Side-chain swaps in a minibinder against phosphopantetheine adenylyltransferase

The starting design is a 63-residue minibinder that lays its second strand alongside a strand of bacterial phosphopantetheine adenylyltransferase and rests its first helix on the neighboring surface. All structures and outcomes here are predictions from a structural model, plausible but untested by experiment.

Target: MIALYPGSFDPITLGHLDVIERASRLFSKVIVAVLKNPNKTPLFSPEQRQAQISLSTAHLKNVEVDTFSGLTVAYARQRGAKVIVRGLRVLSDFDVELQMAHTNKLLAPELETLFLATASEHSFVSSSLVKEVAKLGGPIDHLVPAPVIRDLRERFPLA

Starting design: MRRYRILKFPAEDGEDILILYFSNPDHYEDFAEILRKFFADNGDDERLERALRELEEAAEAFR

In silico complex, binder last:
């Protein structure tokens, strides 16, 4: 069974990597799909984000990385994915994720949504938090995979 | 769209939680396979048996 993990991944965080690793144990193939969002200027290009994710997941044989635009369910059908995977944080945006799952079911009744969440004593790091800490020159080694550390320090050099 | 369930399956240590939006009984076998894999790494046979019963009960409720 093929799973799709869609997101902006700008950049990928250790929270995202945890979801990818857990999904890789559940599915025969996981497609990590970088969404091209025309309404925002991302910190990293889609190609940079794809490279960051590929380097960070090189240890996982059943993980493929791609970019897409448009409806997530249309891309899922194109790739033969049956499940959309989402991560949930402790301070949840679950109402938003549930609304998205309802919408996806209406558009593509054959697709399922599966959420991977951690207990309250564990939390995901957000890309927004990472960007803010990096801009301020704070420590990022425990927030993102090693390829992203390099790219953030190039973008925001330490003084 | 009133007919869905949110099924929660915590691992033994409670750190990993699998949450399923379940609305289609035709997908029972697909999710049963996922649960077998999830509990092979994270739990024991008793948790798997309870999870499969919960999934089966949800599928029966929609038929």
């Amino acid at each position: 069974m093929i799973a799709l993990y869609p997101g902006s991944f700008d950049p990928i965080t250790l929270g995202h990597l945890d979801v990818i690793e857990r999904a890789s144990r559940l599915f025969s193939k996981v497609i990590v799909a970088v969404l091209k969002n025309p309404n925002k200027t991302p910190l990293f290009s889609p190609e940079q984000r794809q490279a960051q994710i590929s380097l960070s997941t090189a240890h996982l044989k059943n993980v493929e990385v791609d970019t897409f635009s448009g409806l997530t369910v249309a891309y899922a059908r194109q790739r033969g994915a049956k499940v959309i995977v989402r991560g949930l944080r402790v301070l949840s945006d679950f109402d938003v994720e549930l609304q998205m799952a309802h919408t996806n079911k209406l558009l593509a009744p054959e697709l399922e949504t599966l959420f991977l969440a951690t207990a309250s004593e564990h939390s995901f790091v957000s890309s927004s938090l990472v960007k803010e800490v990096a801009k301020l020159g704070g420590p990022i080694d425990h927030l993102v995979p090693a390829p992203v550390i390099r790219d953030l320090r190039e973008r925001f050099p330490l003084a | 769209m009133r007919r869905y369930r949110i099924l929660k399956f915590p691992a033994e240590d409670g750190e990993d939680i699998l949450i399923l939006y379940f609305s289609n009984p035709d997908h029972y076998e697909d999710f049963a396979e996922i649960l077998r894999k999830f509990f092979a790494d994270n739990g024991d046979d008793e948790r798997l048996e309870r999870a499969l019963r919960e999934l089966e009960e949800a599928a029966e409720a929609f038929r």

Binder residues 15, 17, 19 and 21 form backbone hydrogen bonds with target Ala119, Ala117, Phe115 and Thr113, respectively. Each mutant is made from the best design so far, and its swaps are kept only if it ranks better.

1. Binder Tyr4, in a loop, rests against target His102. What does Y4L do? Result: The mutant ranks worse. Leucine only grazes His102, suggesting that it lacks the reach or flat face of the aromatic ring.

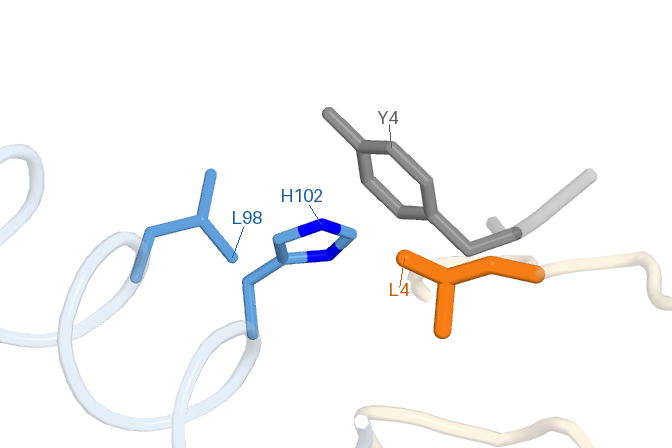
Y4L near target Leu98 and His102, with the old side chain gray, the new one orange and target residues blue. Only one of the repeated predictions is pictured each time, with dashes for its possible hydrogen bonds; some don't hold up in repeat predictions, and the text doesn't count them.

2. Binder Glu15 pairs with the backbone of target Ala119, while helix residue Ile34 sits among target Met1, Leu26, Phe27 and Leu114. How does E15F/I34E fare? Result: It ranks far worse, and the binder cannot be placed reliably. Putting a charge into that hydrophobic patch is a likely cause, though neither swap is tested alone.

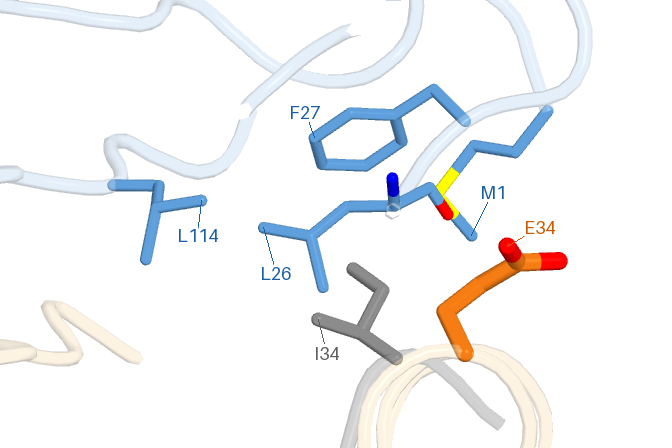
I34E with target Met1, Leu26, Phe27 and Leu114.

3. Phe31, in the binder's first helix, leans on target Glu112. Does F31I matter? Result: The ranking is about the same. Isoleucine makes no lasting target contact, so the ring appears dispensable here.

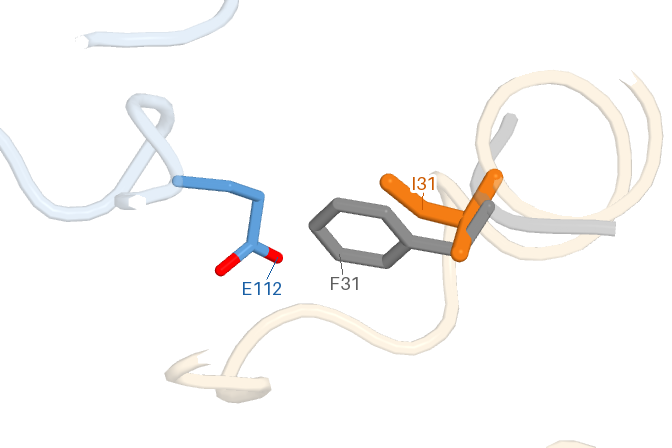
F31I beside target Glu112.

4. Binder helix residue Asp30 touches target Met1 and forms a salt bridge with target Lys82. What comes of lengthening it with D30E? Result: Predicted binding is essentially unchanged. Glu30 still touches Met1, but the bridge disappears, as does the hydrogen bond from binder His27 to target Glu112. Neither link seems essential.

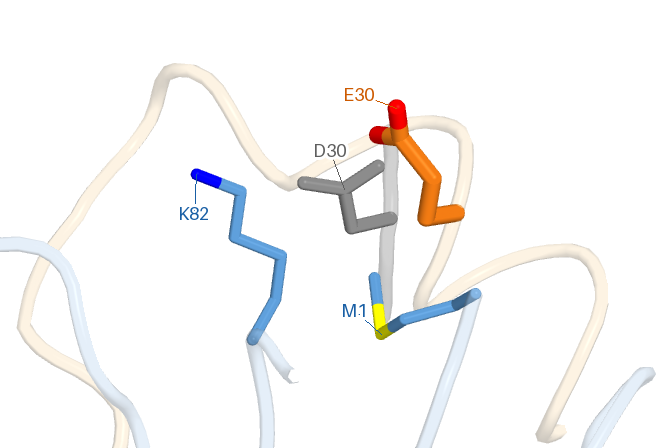
D30E with target Met1 and Lys82.

5. Binder Tyr4 touches target His102, while strand residue Tyr21 hydrogen-bonds to that histidine and contacts target Leu98, Ala101, Lys105 and Thr113. What follows from Y4Q/Y21K? Result: The pair is predicted to diminish binding. Gln4 loses touch with the target, and Lys21 keeps only the Ala101 contact and the backbone pairing. Sparser contact with the target helix probably hurts, and either swap could be responsible.

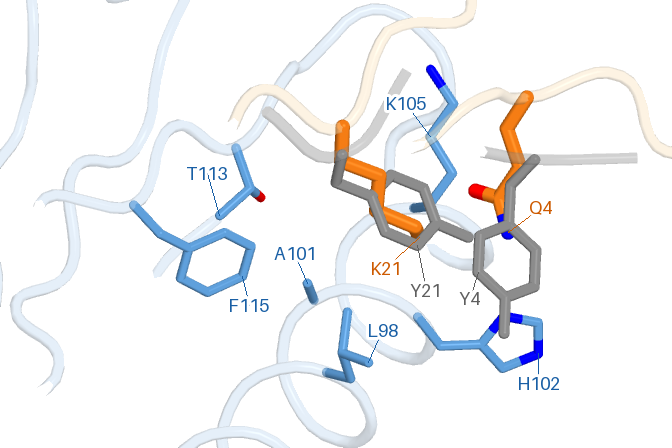
Y4Q/Y21K near target Leu98, Ala101, His102, Lys105 and Thr113.

6. On the binder's pairing strand, Leu18 meets target Leu114 and Leu20 brushes target Thr113. How does L18V/L20D compare? Result: This mutant is predicted to bind more weakly. Val18 still reaches Leu114, while Asp20 lies near target Glu112. Repulsion between the acids is plausible, although the smaller valine may contribute.

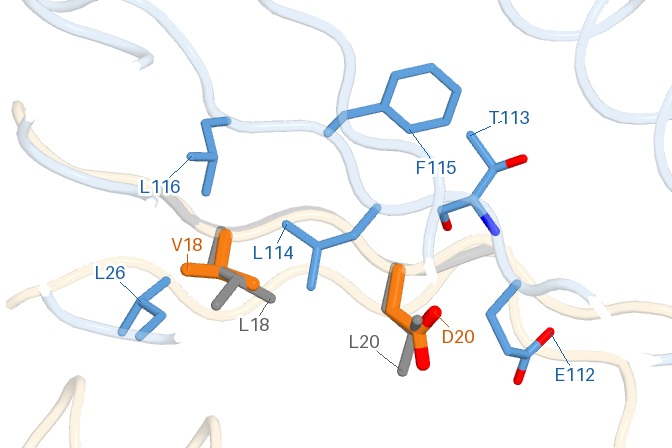
L18V/L20D with target Glu112, Thr113 and Leu114.

7. Binder loop residue Gly14 has no stable target contact, and helix residue Lys37 lies against target Leu26. What happens with G14F/K37F? Result: It ranks far worse. Phe14 finds no partner, and Phe37 only skims target Arg25 and Leu26. These modest changes hardly explain the drop; the loop may need glycine's flexibility.

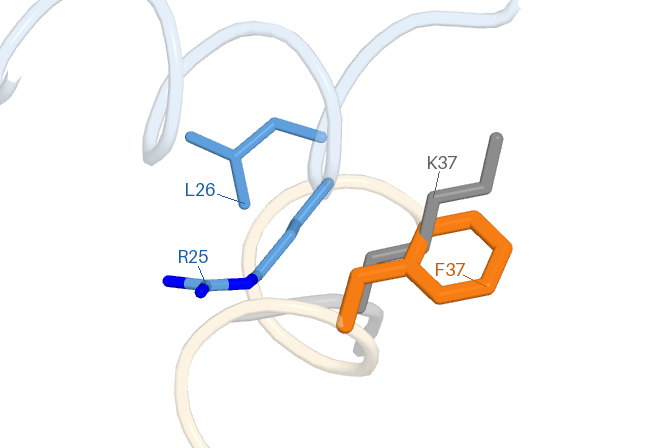
K37F beside target Arg25 and Leu26.

8. Binder Glu15 bonds to the backbone of target Ala119, with its charge near target Glu121. What does shortening it with E15D do? Result: The ranking barely moves. Asp15 keeps the pairing, adds a backbone hydrogen bond to target Thr118 and avoids the nearby like charge, apparently to little benefit.

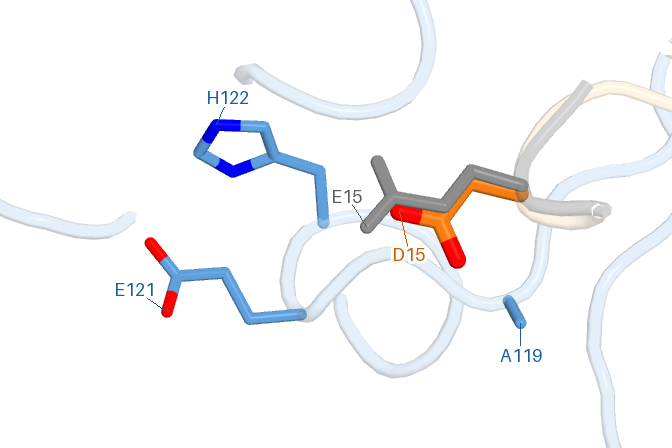
E15D with target Ala119, Glu121 and His122.

9. Binder strand residue Ile19 meets target Phe115 through both backbone bonding and packing. How does I19K fare? Result: It ranks about level. Lys19 preserves both interactions and reaches target Leu88 and Phe94, while binder Ile34 loses target Leu26. Lysine's long hydrocarbon stem probably stands in for isoleucine.

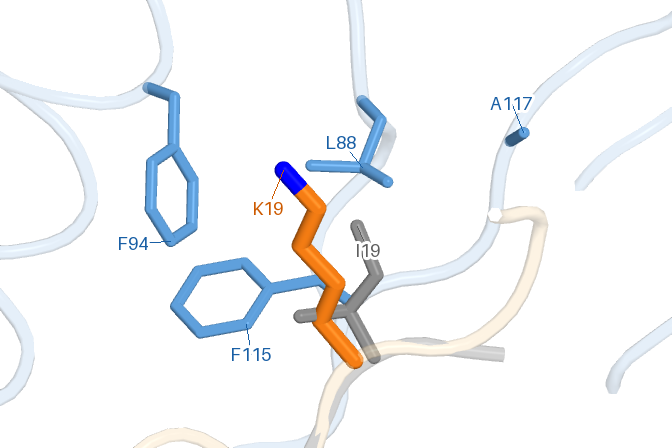
I19K among target Leu88, Phe94, Phe115 and Ala117.

10. Binder Glu15 sits near target Glu121, and strand residue Ile17 holds target Ala117 through its backbone. What is the effect of E15K/I17E? Result: The pair is predicted to boost binding and is carried forward. Both backbone pairings persist, and the repulsion at Glu121 is gone. E15D removed that too without a gain, so the positive charge or the new Glu17 may supply the benefit.

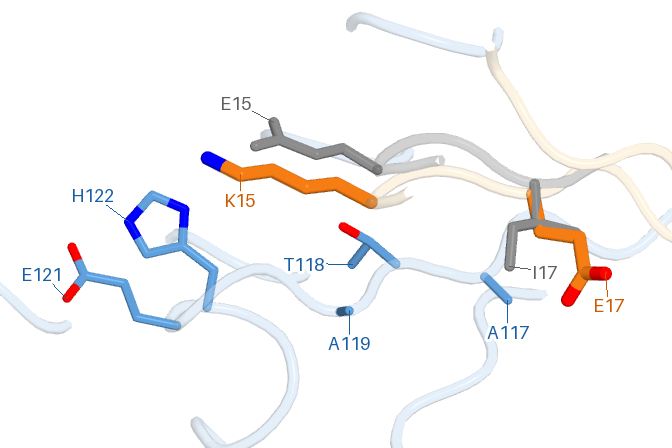
E15K/I17E near target Ala117, Ala119 and Glu121.

11. Binder loop residue His27 hydrogen-bonds to target Glu112, which binder Phe31 also touches. Where does H27F/F31S rank? Result: It roughly ties the best design so far and is not kept. The new ring contacts target Lys82, Val83 and Glu112, while Ser31 has no settled contact. Gains and losses may cancel.

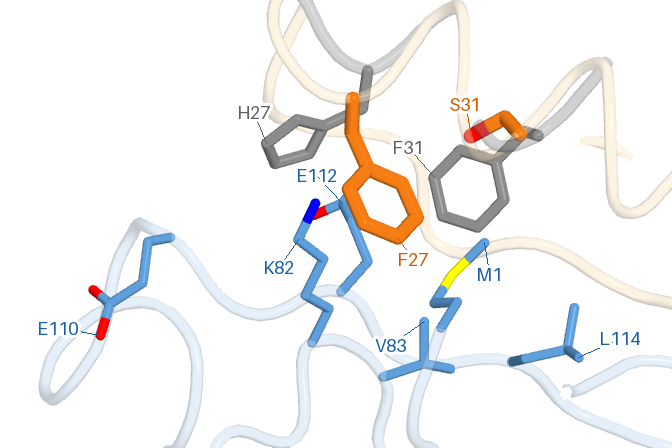
H27F/F31S with target Lys82, Val83 and Glu112.

12. Phe38, in the binder's first helix, rests on target Leu26. What does F38I change? Result: Binding is predicted to diminish sharply. Ile38 still touches Leu26, so the contacts do not explain the loss. The ring may support the binder's own fold, or beta-branched isoleucine may suit the helix poorly.

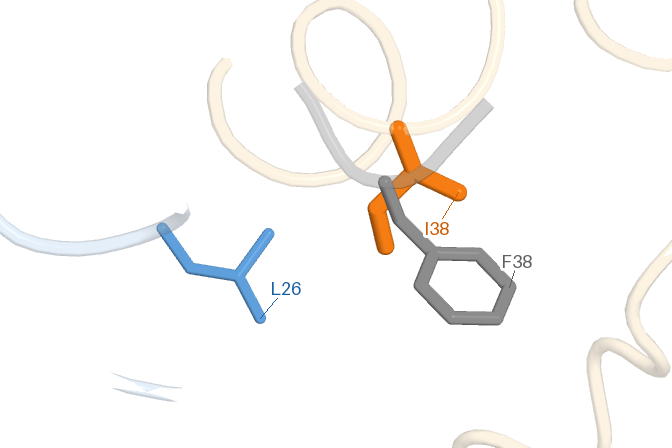
F38I beside target Leu26.

13. Binder Tyr21 spans target Leu98, Ala101, His102, Lys105 and Thr113, with a hydrogen bond to His102. How does Y21Q compare? Result: The mutant is predicted to bind more tightly and becomes the best design so far. Gln21 keeps the strand pairing, stays against Ala101, Lys105 and Thr113, and hydrogen-bonds to Thr113 and the backbone of Ala101. Its amide seems well matched to this junction of helix and strand, even though binder Asp16 loses its salt bridge to target Arg22 and binder His27 leaves target Glu112.

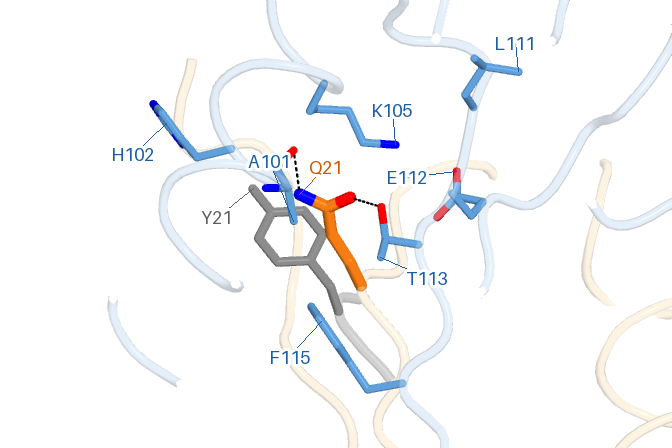
Y21Q among target Ala101, His102, Lys105 and Thr113.

14. In the binder's loops, Arg2 has no regular target partner and Asn24 only grazes target Glu110 and Glu112. What comes of R2P/N24D? Result: Predicted binding stays about the same, and neither swap is kept. Pro2 meets target His102, Lys105 and Leu106, and the backbone of Asp24 bonds to Glu112. Added contacts evidently need not bring a net gain.

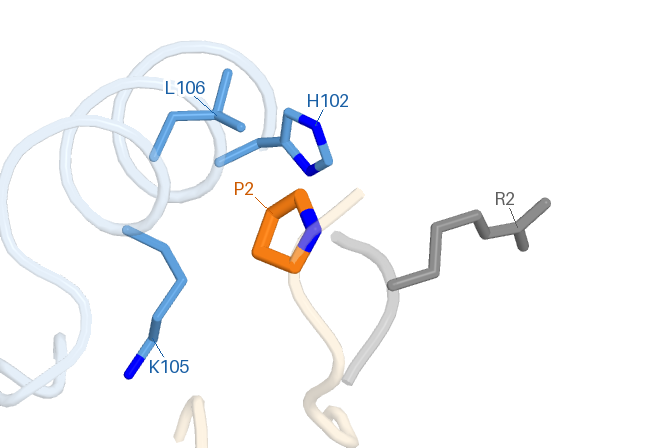
R2P near target His102, Lys105 and Leu106, with the old binder overlaid on the new pose.

15. Binder Asn24 lightly brushes target Glu110 and Glu112, and binder His27 now rests on target Met1. What does N24D/H27F do? Result: It ranks better, and both swaps are kept. Asp24 forms a salt bridge with target Lys82 and a backbone hydrogen bond to Glu112, while binder Phe27 lies against target Met1 and Lys82. The binder's own Met1 also gains contact with target His102 and Lys105. Each swap appeared earlier in a neutral pair, so they may cooperate around Lys82, but neither is isolated.

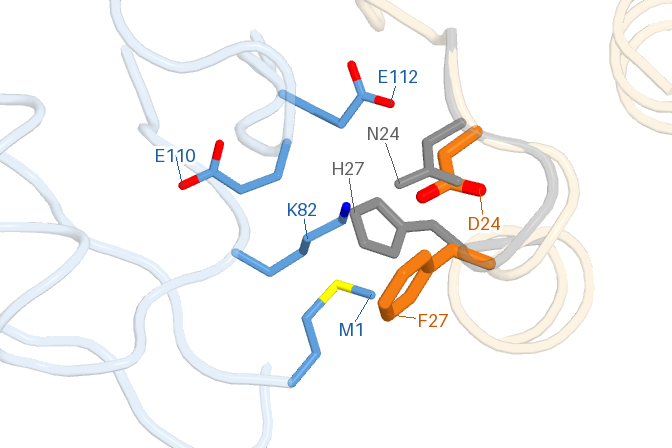
N24D/H27F with target Met1, Lys82, Glu110 and Glu112.

16. Binder Glu17 pairs with the backbone of target Ala117, and binder Phe27 touches target Met1 and Lys82. How does E17W/F27E fare? Result: It is predicted to bind far more weakly. Trp17 adds no contact, Glu27 trades the ring's packing for a salt bridge with Lys82, and binder Met1 leaves the target helix. Lost packing may be the cause, though the bulky tryptophan could share the blame.

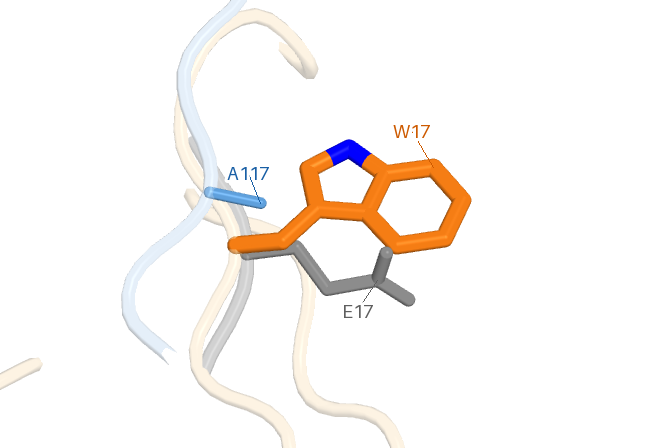
E17W beside target Ala117.

17. Binder Gln21 hydrogen-bonds to the backbones of target Ala101 and Thr113, while Glu60, in the binder's second helix, makes no persistent target contact. What follows from Q21V/E60D? Result: The mutant ranks far worse. Val21 retains the strand pairing and touches target Leu98 and Phe115, but its side chain cannot form hydrogen bonds, and the binder's first two residues lose contacts. The missing amide is the likelier cause, although E60D is not tested separately.

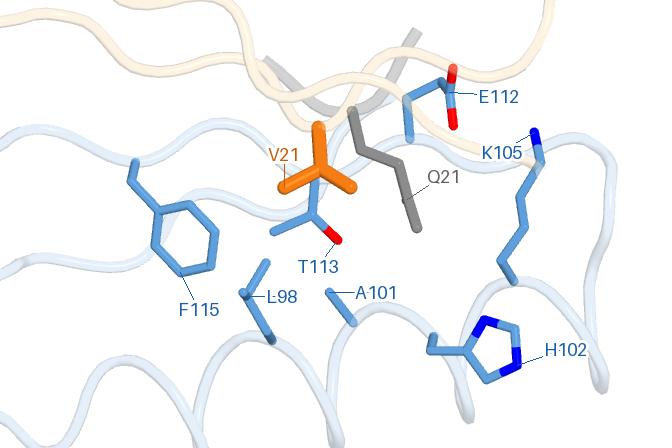
Q21V among target Leu98, Ala101, Thr113 and Phe115.

The best design overall is mutant 15, which carries E15K/I17E/Y21Q/N24D/H27F and ranks far better than the start, with a confidently predicted interface.

Final design: MRRYRILKFPAEDGKDELILQFSDPDFYEDFAEILRKFFADNGDDERLERALRELEEAAEAFR

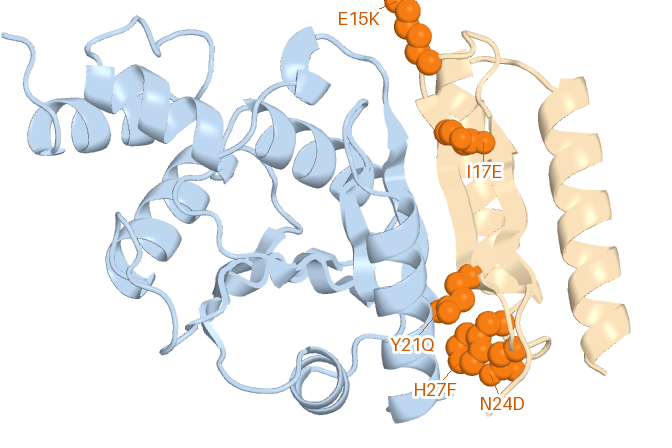
The final complex, with the target pale blue, the binder pale orange and side chains that differ from the start as orange spheres.

Against this target, the predictions favor a binder strand paired through positions 15, 17, 19 and 21, with leucines at 18 and 20 beside target Leu114. Of the residues tried at 21, glutamine does best, probably because its amide reaches the target backbone. Lys15 with Glu17 is favored as a pair, as is Asp24 with a phenylalanine at 27 around target Lys82. The predictions also favor keeping the binder's aromatic Tyr4 and Phe38 and, less certainly, hydrophobic Ile34, while positions 19, 30 and 31 tolerate the swaps tried.

They disfavor leucine at binder position 4 and isoleucine at 38. On the weaker evidence of paired swaps, they also argue against acids at 20, 27 and 34, lysine or valine at 21, and large aromatic side chains at 14, 15, 17 and 37.